User: The target is a peptide-binding protein from Rhodobacterales, possibly just one domain: MMRLAALCLALFLPAALAQGYPALHDVSGVSEDDILYIRDEPSTAGSVIGAFEHDQTGIEVIREEDGWGMVNSEEGVGWASLDFLERVAMPDDFPTDCFGTEPFWTVSRKQYSGSPETWLVFEPMDGEAEDFLAKSSDGELGAPRGMALYGKNASEFIVLLMRRESCSDGMSDRQFGISADIVIGNDARLRQVSGCCSLARTGRE

The starting design is an 82-residue minibinder: MLSEEELRRRFERFIEKVRRYIAENGAEPVLEEEEGNNVIFIFRTRDGSLIVAFYAAGSVKVLPAENESKELAEELERLLEE

Modelled complex:
């Protein structure tokens, strides 16, 4: 039995090699009559401040500390044990939720029924949504790299620049793992807004 | 204020400078889009960093997609301005 070779291979494949944050996770290894606690510290000594259901999915882990994942809980952050969180694949339609609060805005990527085209839809609080035909998409974010998306319509261009970095929405104690800069412009004007992107589908979870 | 000819000259010089930078530094062009008096360059540096450089509304902006390229982007922005 060659158990020594298996041990050597385990030491050669650190978790950080293929894994970056933020990333989506599902609760795993928790029985149906139990829950996964969210704590105010990255240890079992932390006080419980929330919980995930045993079958909860689509949880954004923002970063890791000592085997604990930083997650949002209500209006702030907490920590859940990564022993009970399984990393899952990013959706094909990322980014799905980028937003800002000063001013309020959202941008999303949409594909309309019956069309192969992808659109970036910018929604200001106090105006009509602006659709931009996406020109290019990097597809997947490279783990150590950011992403730039470009789109245009008849009058303006949009650039969406996303970085893997800590990001606060300025209204809550929640944290996000992707910052966003948006530039919209034409010959006559430029405007720029900043905010965050959330991997969680609803942006509130 | 600047004349229309001077603004056009700055636009053309910006394009020349970005293309020269890409060629001389072994960068990989990803996107170049011109429309009216606007142009956007997206390119990847040799170490894999993504940079967005654009000229629009008489302004130059250079934005890095990664934090480790922030200093480079700031230096490029200064170099590309008149």
């Amino acid at each position: 039995m060659m158990r020594l070779a298996a041990l050597c291979l385990a030491l050669f494949l650190p978790a950080a090699l293929a894994q970056g944050y933020p990333a989506l996770h599902d609760v795993s290894g928790v029985s149906e009559d139990d829950i996964l606690y969210i704590r105010d510290e990255p240890s079992t000594a932390g006080s419980v401040i929330g919980a995930f259901e045993h079958d909860q999915t689509g949880i954004e882990v923002i970063r890791e500390e000592d085997g604990w994942g930083m997650v949002n809980s209500e209006e702030g952050v907490g920590w859940a044990s990564l022993d009970f969180l399984e990393r899952v694949a990013m959706p094909d339609d990322f980014p799905t939720d980028c937003f800002g609060t000063e001013p309020f805005w959202t941008v999303s990527r949409k594909q309309y029924s019956g069309s192969p085209e992808t659109w970036l839809v910018f929604e200001p609080m106090d105006g009509e949504a602006e659709d931009f035909l996406a020109k290019s998409s990097d597809g997947e974010l490279g783990a150590p790299r950011g992403m730039a998306l470009y789109g245009k319509n008849a009058s303006e261009f949009i650039v969406l620049l996303m970085r893997r970095e800590s990001c606060s929405d300025g209204m809550s104690d929640r944290q996000f793992g992707i910052s966003a800069d948006i530039v919209i412009g034409n010959d006559a004007r430029l405007r720029q807004v900043s905010g965050c992107c959330s991997l969680a589908r609803t942006g509130r979870e | 204020m600047l004349s229309e000819e001077e603004l056009r000259r700055r636009f053309e010089r910006f394009i020349e400078k970005v293309r020269r930078y890409i060629a001389e530094n072994g960068a990989e062009p990803v996107l170049e889009e011109e429309e009216g008096n606007n142009v956007i360059f997206i390119f990847r540096t040799r170490d894999g960093s993504l940079i967005v450089a654009f000229y629009a509304a008489g302004s130059v902006k250079v934005l890095p997609a990664e934090n480790e390229s922030k200093e480079l982007a700031e230096e490029l922005e200064r170099l590309l301005e008149e």

Where do they meet?

Reply: On a target sheet carrying Met147, Tyr150, Phe157, Leu161 and Leu190, bordered by charged Arg145, Lys152, Glu165 and Asp187. All structures and binding effects here are computed, not measured. Swaps are in the binder, and the partners they touch belong to the target.

User: What do A57E, K61R and N67L do? Loop residue Ala57 rests on Arg189, Lys61 in strand 4 grazes Gln192, and loop residue Asn67 hydrogen-bonds to Glu165.

Reply: They are predicted to weaken binding, and no reliable pose emerges. Leucine's side chain cannot hydrogen-bond, which may contribute.

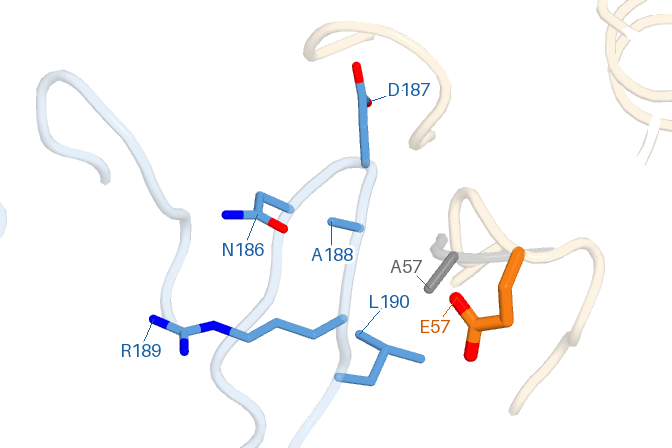
A57E overlaid on the earlier pose near Arg189, with the old side chain gray, the new orange and target residues blue. Here and below, any dashes link polar atoms that lie close in one sampled model; the text counts only contacts that most of the models share.

User: And N38D with A57V? Asn38, in strand 2, touches Phe157 and Asn186 and hydrogen-bonds to Asp187; Ala57 meets Arg189.

Reply: Computed binding goes down, with the placement uncertain. Target Asp187 may repel the new aspartate.

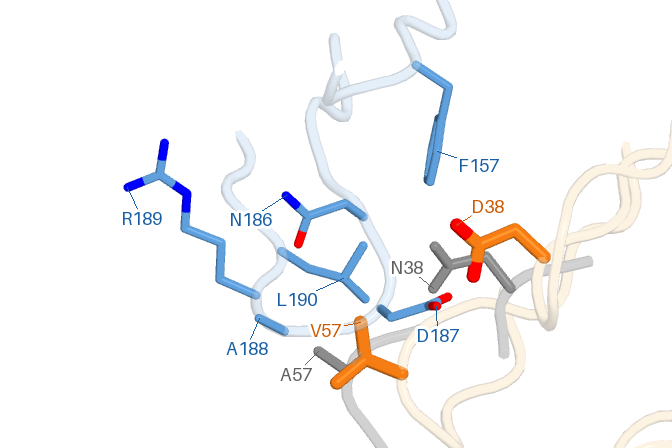
A57V and N38D near Phe157, Asp187 and Arg189.

User: What about E33K and E66Q? Glu33, in strand 1, lies on Tyr150 and salt-bridges Lys135 and Lys152. Loop residue Glu66 touches Arg145 and hydrogen-bonds to Gly146's backbone.

Reply: The pair is predicted to weaken binding. The pose is unresolved, but both swaps remove acids facing positive target residues, a plausible cost.

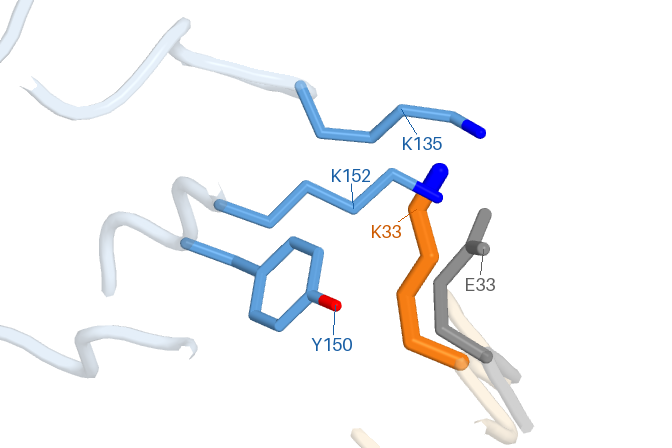
E33K overlaid on the earlier pose near Lys135, Tyr150 and Lys152.

User: A65G and N67P? In their loop, Ala65 brushes Gly146, Leu161 and their neighbors, while Asn67 bonds to Glu165.

Reply: Computed binding drops, without a dependable pose. Proline gives up the hydrogen-bonding side chain, and either swap could reshape the loop.

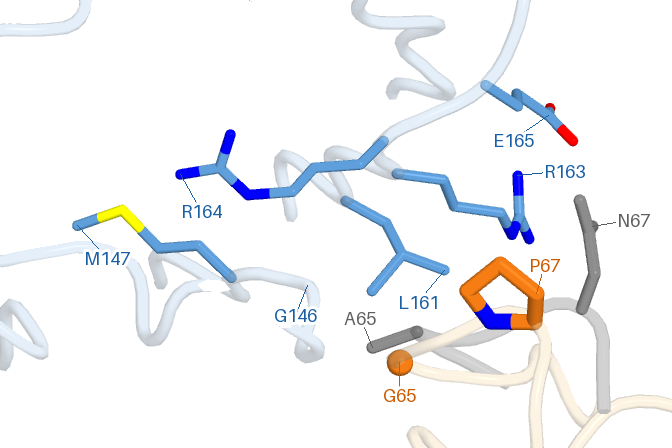
A65G and N67P overlaid on the earlier pose near Gly146 and Glu165.

User: How about I40L with E66K? Ile40, in strand 2, packs against Tyr150 and Phe157, and Glu66 against Arg145.

Reply: This step is predicted to weaken binding and leaves the docking unclear. Lysine beside target Arg145 may bring repulsion.

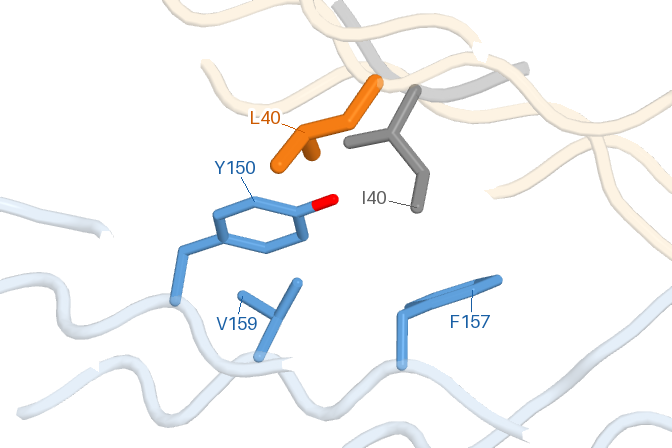
I40L near Tyr150 and Phe157.

User: L31F, R44H and L63V? Leu31 (strand 1) touches Tyr150, Arg44 (strand 2) has no steady partner, and Leu63 (strand 4) touches Leu161.

Reply: Computed binding falls. Both leucines may fit better than their replacements, though no trustworthy structure shows it.

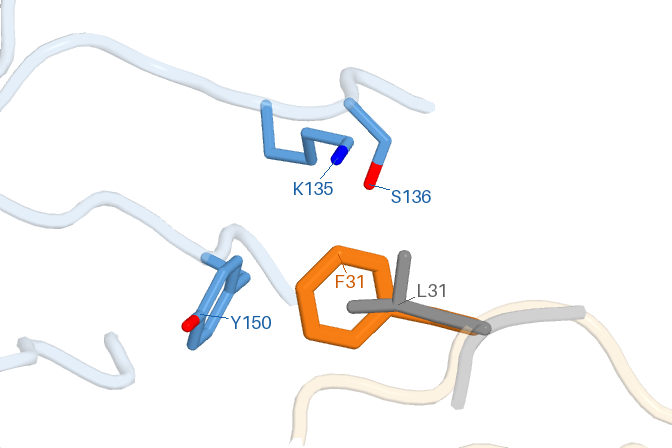
L31F overlaid on the earlier pose near Tyr150.

User: What of E35D and A65S? Glu35, in strand 1, skims Lys152 and Asp187, and Ala65 lightly meets the Gly146 region.

Reply: They are predicted to strengthen binding, and both carry forward. Asp35 still skims Lys152, while Ser65 hydrogen-bonds to the backbone of target Arg145. That small hydroxyl may help anchor the loop, though neither swap appears alone.

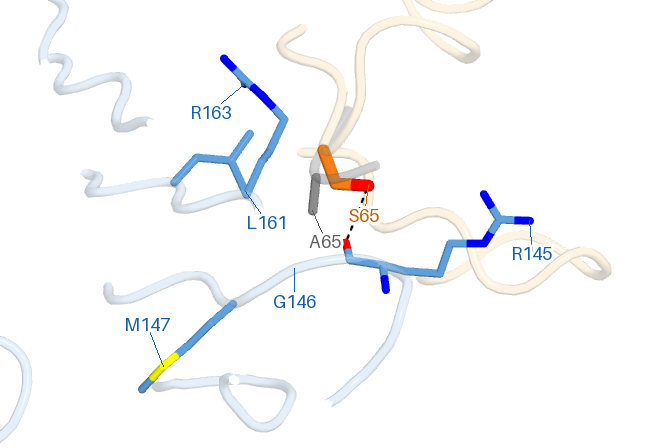
A65S near Arg145 and Gly146.

User: From there, E33Y and E66N? Glu33 lies on Tyr150 and pairs with Lys152; Glu66 now salt-bridges Arg145.

Reply: Computed binding goes down sharply, with no credible pose. Neutral side chains can form neither salt bridge, the likely reason.

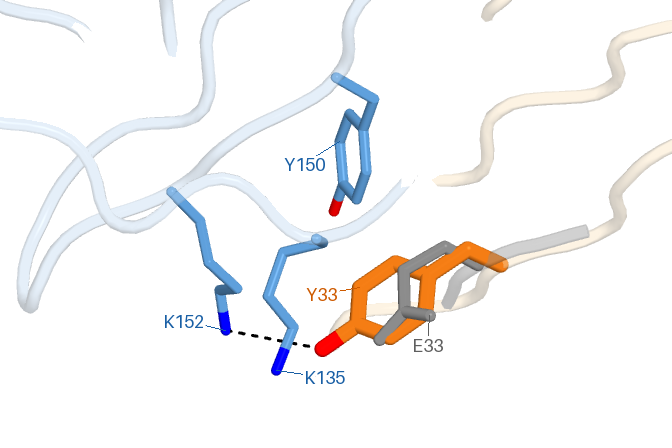
E33Y near Tyr150 and Lys152.

User: I40M, L63E and E66D? Ile40 contacts Tyr150 and Phe157, Leu63 now just grazes Leu161, Val183 and Gln192, and Glu66 pairs with Arg145.

Reply: The trio is predicted to weaken binding. Its placement is doubtful, but charged Glu63 may suit the oily patch around target Leu161 poorly.

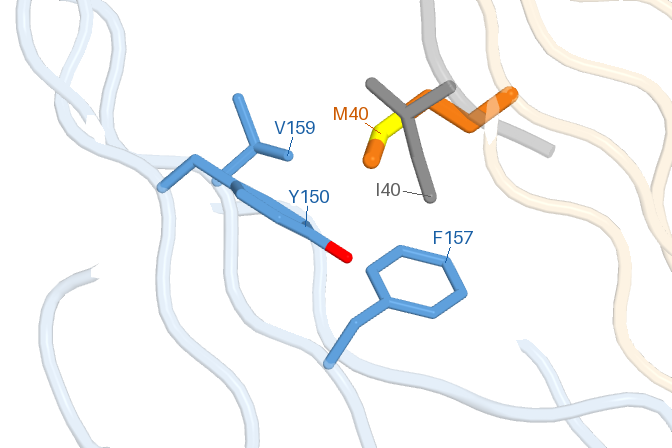
I40M near Tyr150 and Phe157.

User: And L50F with S59A? Leu50, in strand 3, sits on Met147; Ser59, in strand 4, brushes Leu190.

Reply: Down goes computed binding, and the pose is unsettled. The rigid ring may fit less well than leucine.

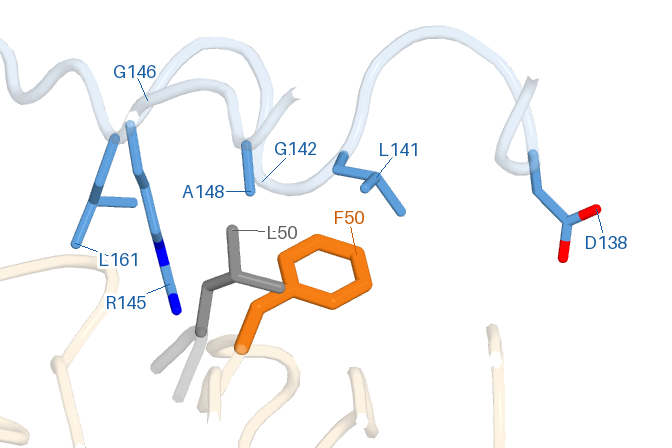
L50F near Gly146, Ala148 and Leu161.

User: D35N and A56R? Asp35 skims Lys152, and Ala56, in strand 3, rests on Phe157.

Reply: These are predicted to weaken binding, without a convincing pose. Arginine may crowd target Phe157, and asparagine removes a negative charge near Lys152.

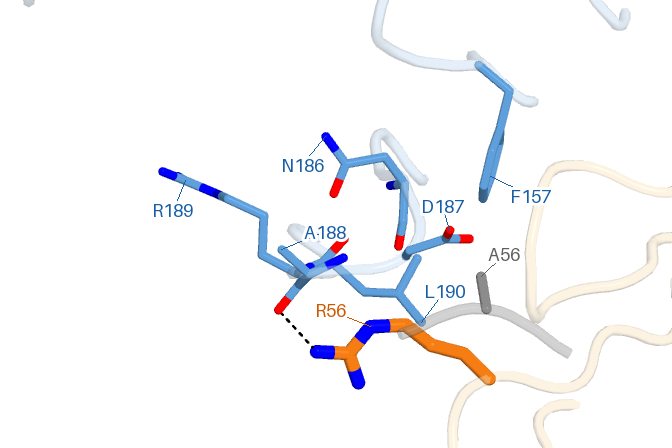
A56R near Phe157 and Asp187.

User: What about N38R, G48W and G58D? Asn38 touches Phe157 and Asn186 and bonds to Asp187. Gly48 (strand 3) grazes Arg145, and Gly58 (a loop) has no lasting contact.

Reply: Computed binding goes up, and all three join the best design so far. Arg38 lies against Phe157, Trp48 only grazes Arg145, Asp58 stays free, and binder Ala57 gains packing on Leu190. Arginine may suit this aromatic spot near Asp187, but the contacts don't clearly explain the gain.

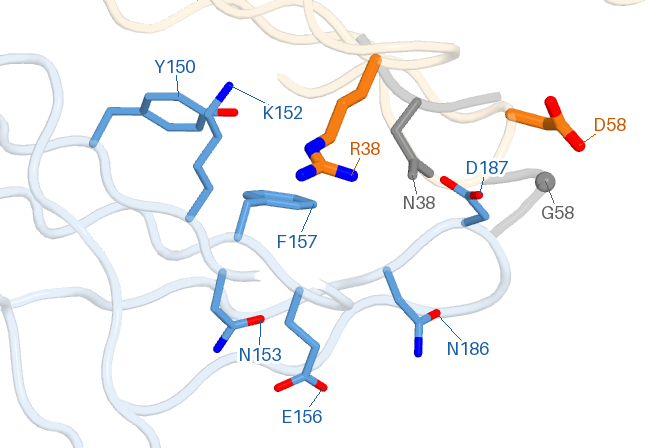
N38R and G58D near Phe157 and Asp187.

User: L31V, I42S and S65Y? Leu31 touches Ser136 and Tyr150, Ile42 (strand 2) brushes Ser136 and Ala148, and Ser65 now only skims Arg145 and nearby residues.

Reply: They are predicted to weaken binding greatly, and no firm pose remains. Two swaps trim hydrophobic surface, while tyrosine may overfill the loop.

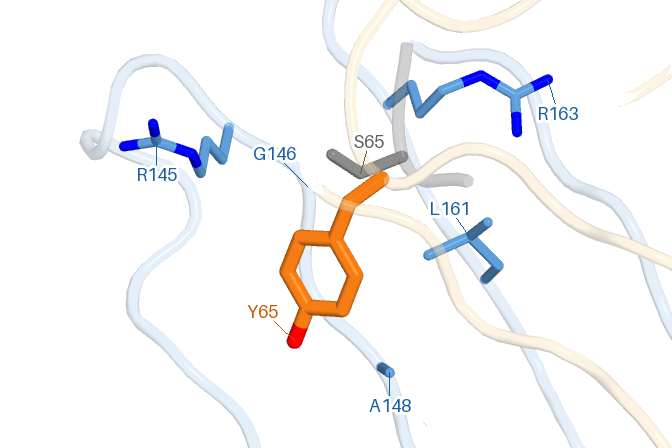
S65Y near Arg145, Gly146 and Arg163.

User: I40V with E66D? Ile40 packs against Tyr150, and Glu66 salt-bridges Arg145.

Reply: Computed binding rises, so both are kept. Val40 retains Tyr150, Asp66 both pairs with and packs against Arg145, and binder Ser49 gains a hydrogen bond to it. The shorter acid may draw that arginine closer. E66D's earlier loss could therefore reflect its companion swaps or the different background.

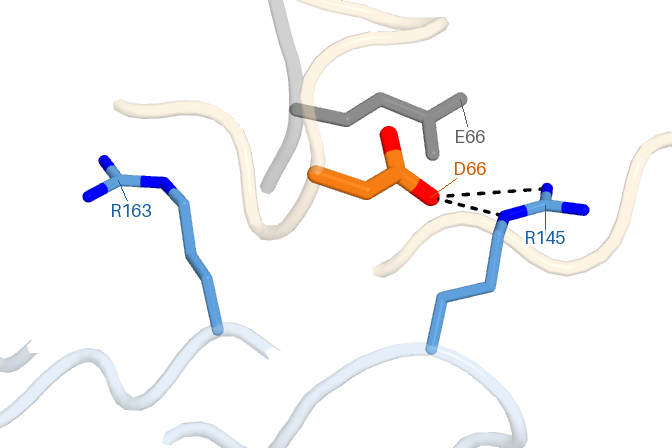
E66D near Arg145 and Arg163.

User: R38N, A56G and N67R? Arg38 now salt-bridges Asp187 and, like Ala56, touches Phe157; Asn67 bonds to Glu165.

Reply: This step is predicted to weaken binding substantially. Asn38 and Arg67 hold no steady contacts, and Gly56 merely brushes Asp187. Binder Glu33 touches Lys135 but loses its Lys152 bridge, and binder Asp47 and Ser49 lose hydrogen bonds to Arg145. Uncovering Phe157 may loosen the whole interface.

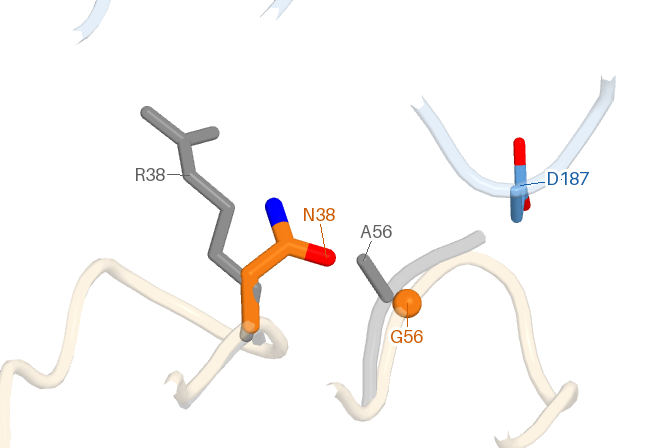
R38N and A56G near Asp187, with the old binder overlaid on the new pose.

User: How do E33T, L50I and A56V fare? Glu33 meets Tyr150 and Lys152, Leu50 meets Met147, and Ala56 meets Phe157.

Reply: Computed binding falls steeply. Thr33 keeps Tyr150 without the salt bridge, and Ile50 leaves Met147, only grazing nearby residues. Val56 touches Phe157 and Leu190, but the binder's Arg38 bridge to Asp187 and Ala57 packing on Leu190 disappear. Those losses probably outweigh valine's added contact.

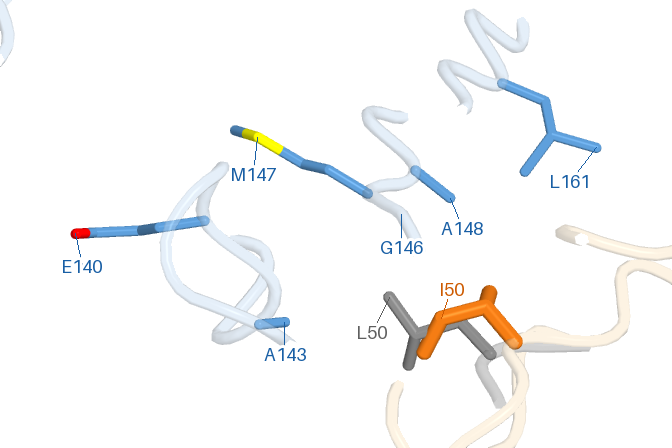
L50I near Met147 and Leu161.

User: L31Q, R38M and L50R? Leu31 rests on Tyr150, Arg38 engages Phe157 and Asp187, and Leu50 sits on Met147.

Reply: They are predicted to weaken binding markedly, and the binder shifts. Gln31 hydrogen-bonds to Ser136, and Met38 touches Phe157 and Asp187 without a salt bridge. Arg50 still meets Met147 and, like binder Arg44, pairs with Asp138. Meanwhile, binder Glu33 loses Lys152, Val40 trades Tyr150 for Phe157, and Ala56 trades Phe157 for Leu190. The new bonds apparently cannot repay the disrupted fit.

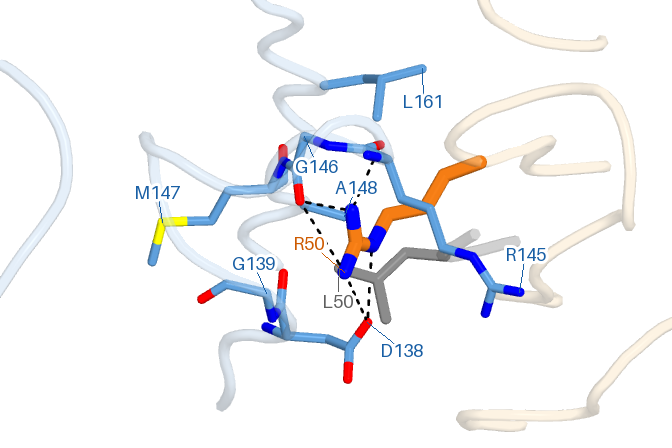
L50R near Asp138, Gly146 and Met147.

User: And R44A, A57E and L63G? Arg44 grazes Glu140, Ala57 nestles against Ala188, Arg189 and Leu190, and Leu63 touches Leu161.

Reply: Computed binding drops heavily, leaving no reliable pose. Glycine removes the side chain covering Leu161, and glutamate may be too large for alanine's niche.

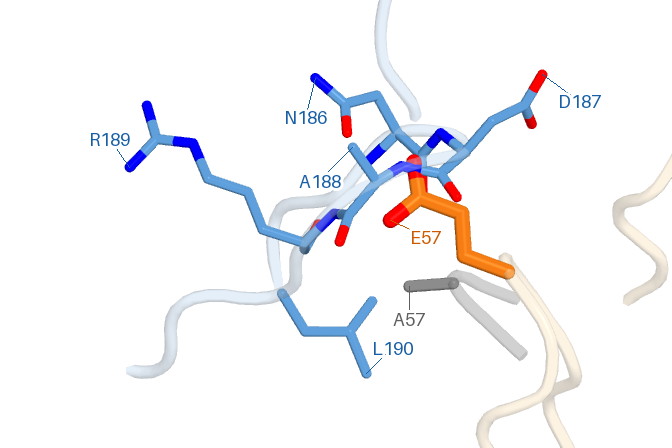
A57E overlaid on the earlier pose near Ala188, Arg189 and Leu190.

User: Which design is best overall?

Reply: The one carrying E35D, N38R, I40V, G48W, G58D, A65S and E66D: MLSEEELRRRFERFIEKVRRYIAENGAEPVLEEEDGNRVVFIFRTRDWSLIVAFYAADSVKVLPSDNESKELAEELERLLEE

Its predicted binding is far stronger than the start's, and its interface is modelled with confidence.

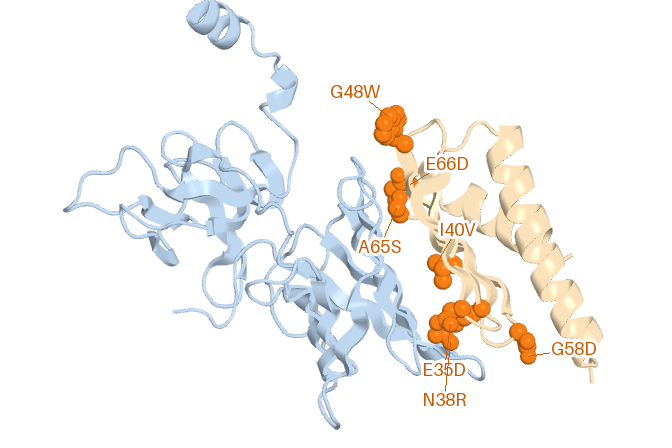
The final complex, target pale blue and binder pale orange, with side chains that differ from the start as orange spheres.

User: What does this target want from a binder?

Reply: The predictions favor a hydrophobic center. Binder Leu31 and Val40 cover target Tyr150, Ile42 covers Ala148, and Leu50 covers Met147. Val52, Phe54 and Leu63 fill the patch around target Val159, Leu161 and Val183, while small Ala56 and Ala57 fit against Phe157 and Leu190.

At the rim, they favor complementary partners: binder acids at 33 and 35 for target Lys152, acids at 66 and 68 plus Ser49 for Arg145, Arg38 for Asp187 and Phe157, and Asn67 for Glu165.

They disfavor neutralizing or reversing those charges, replacing the contacting leucines or the alanines at 56 and 57, and adding bulk at 65. Since every step combines swaps, each single-position preference remains an inference.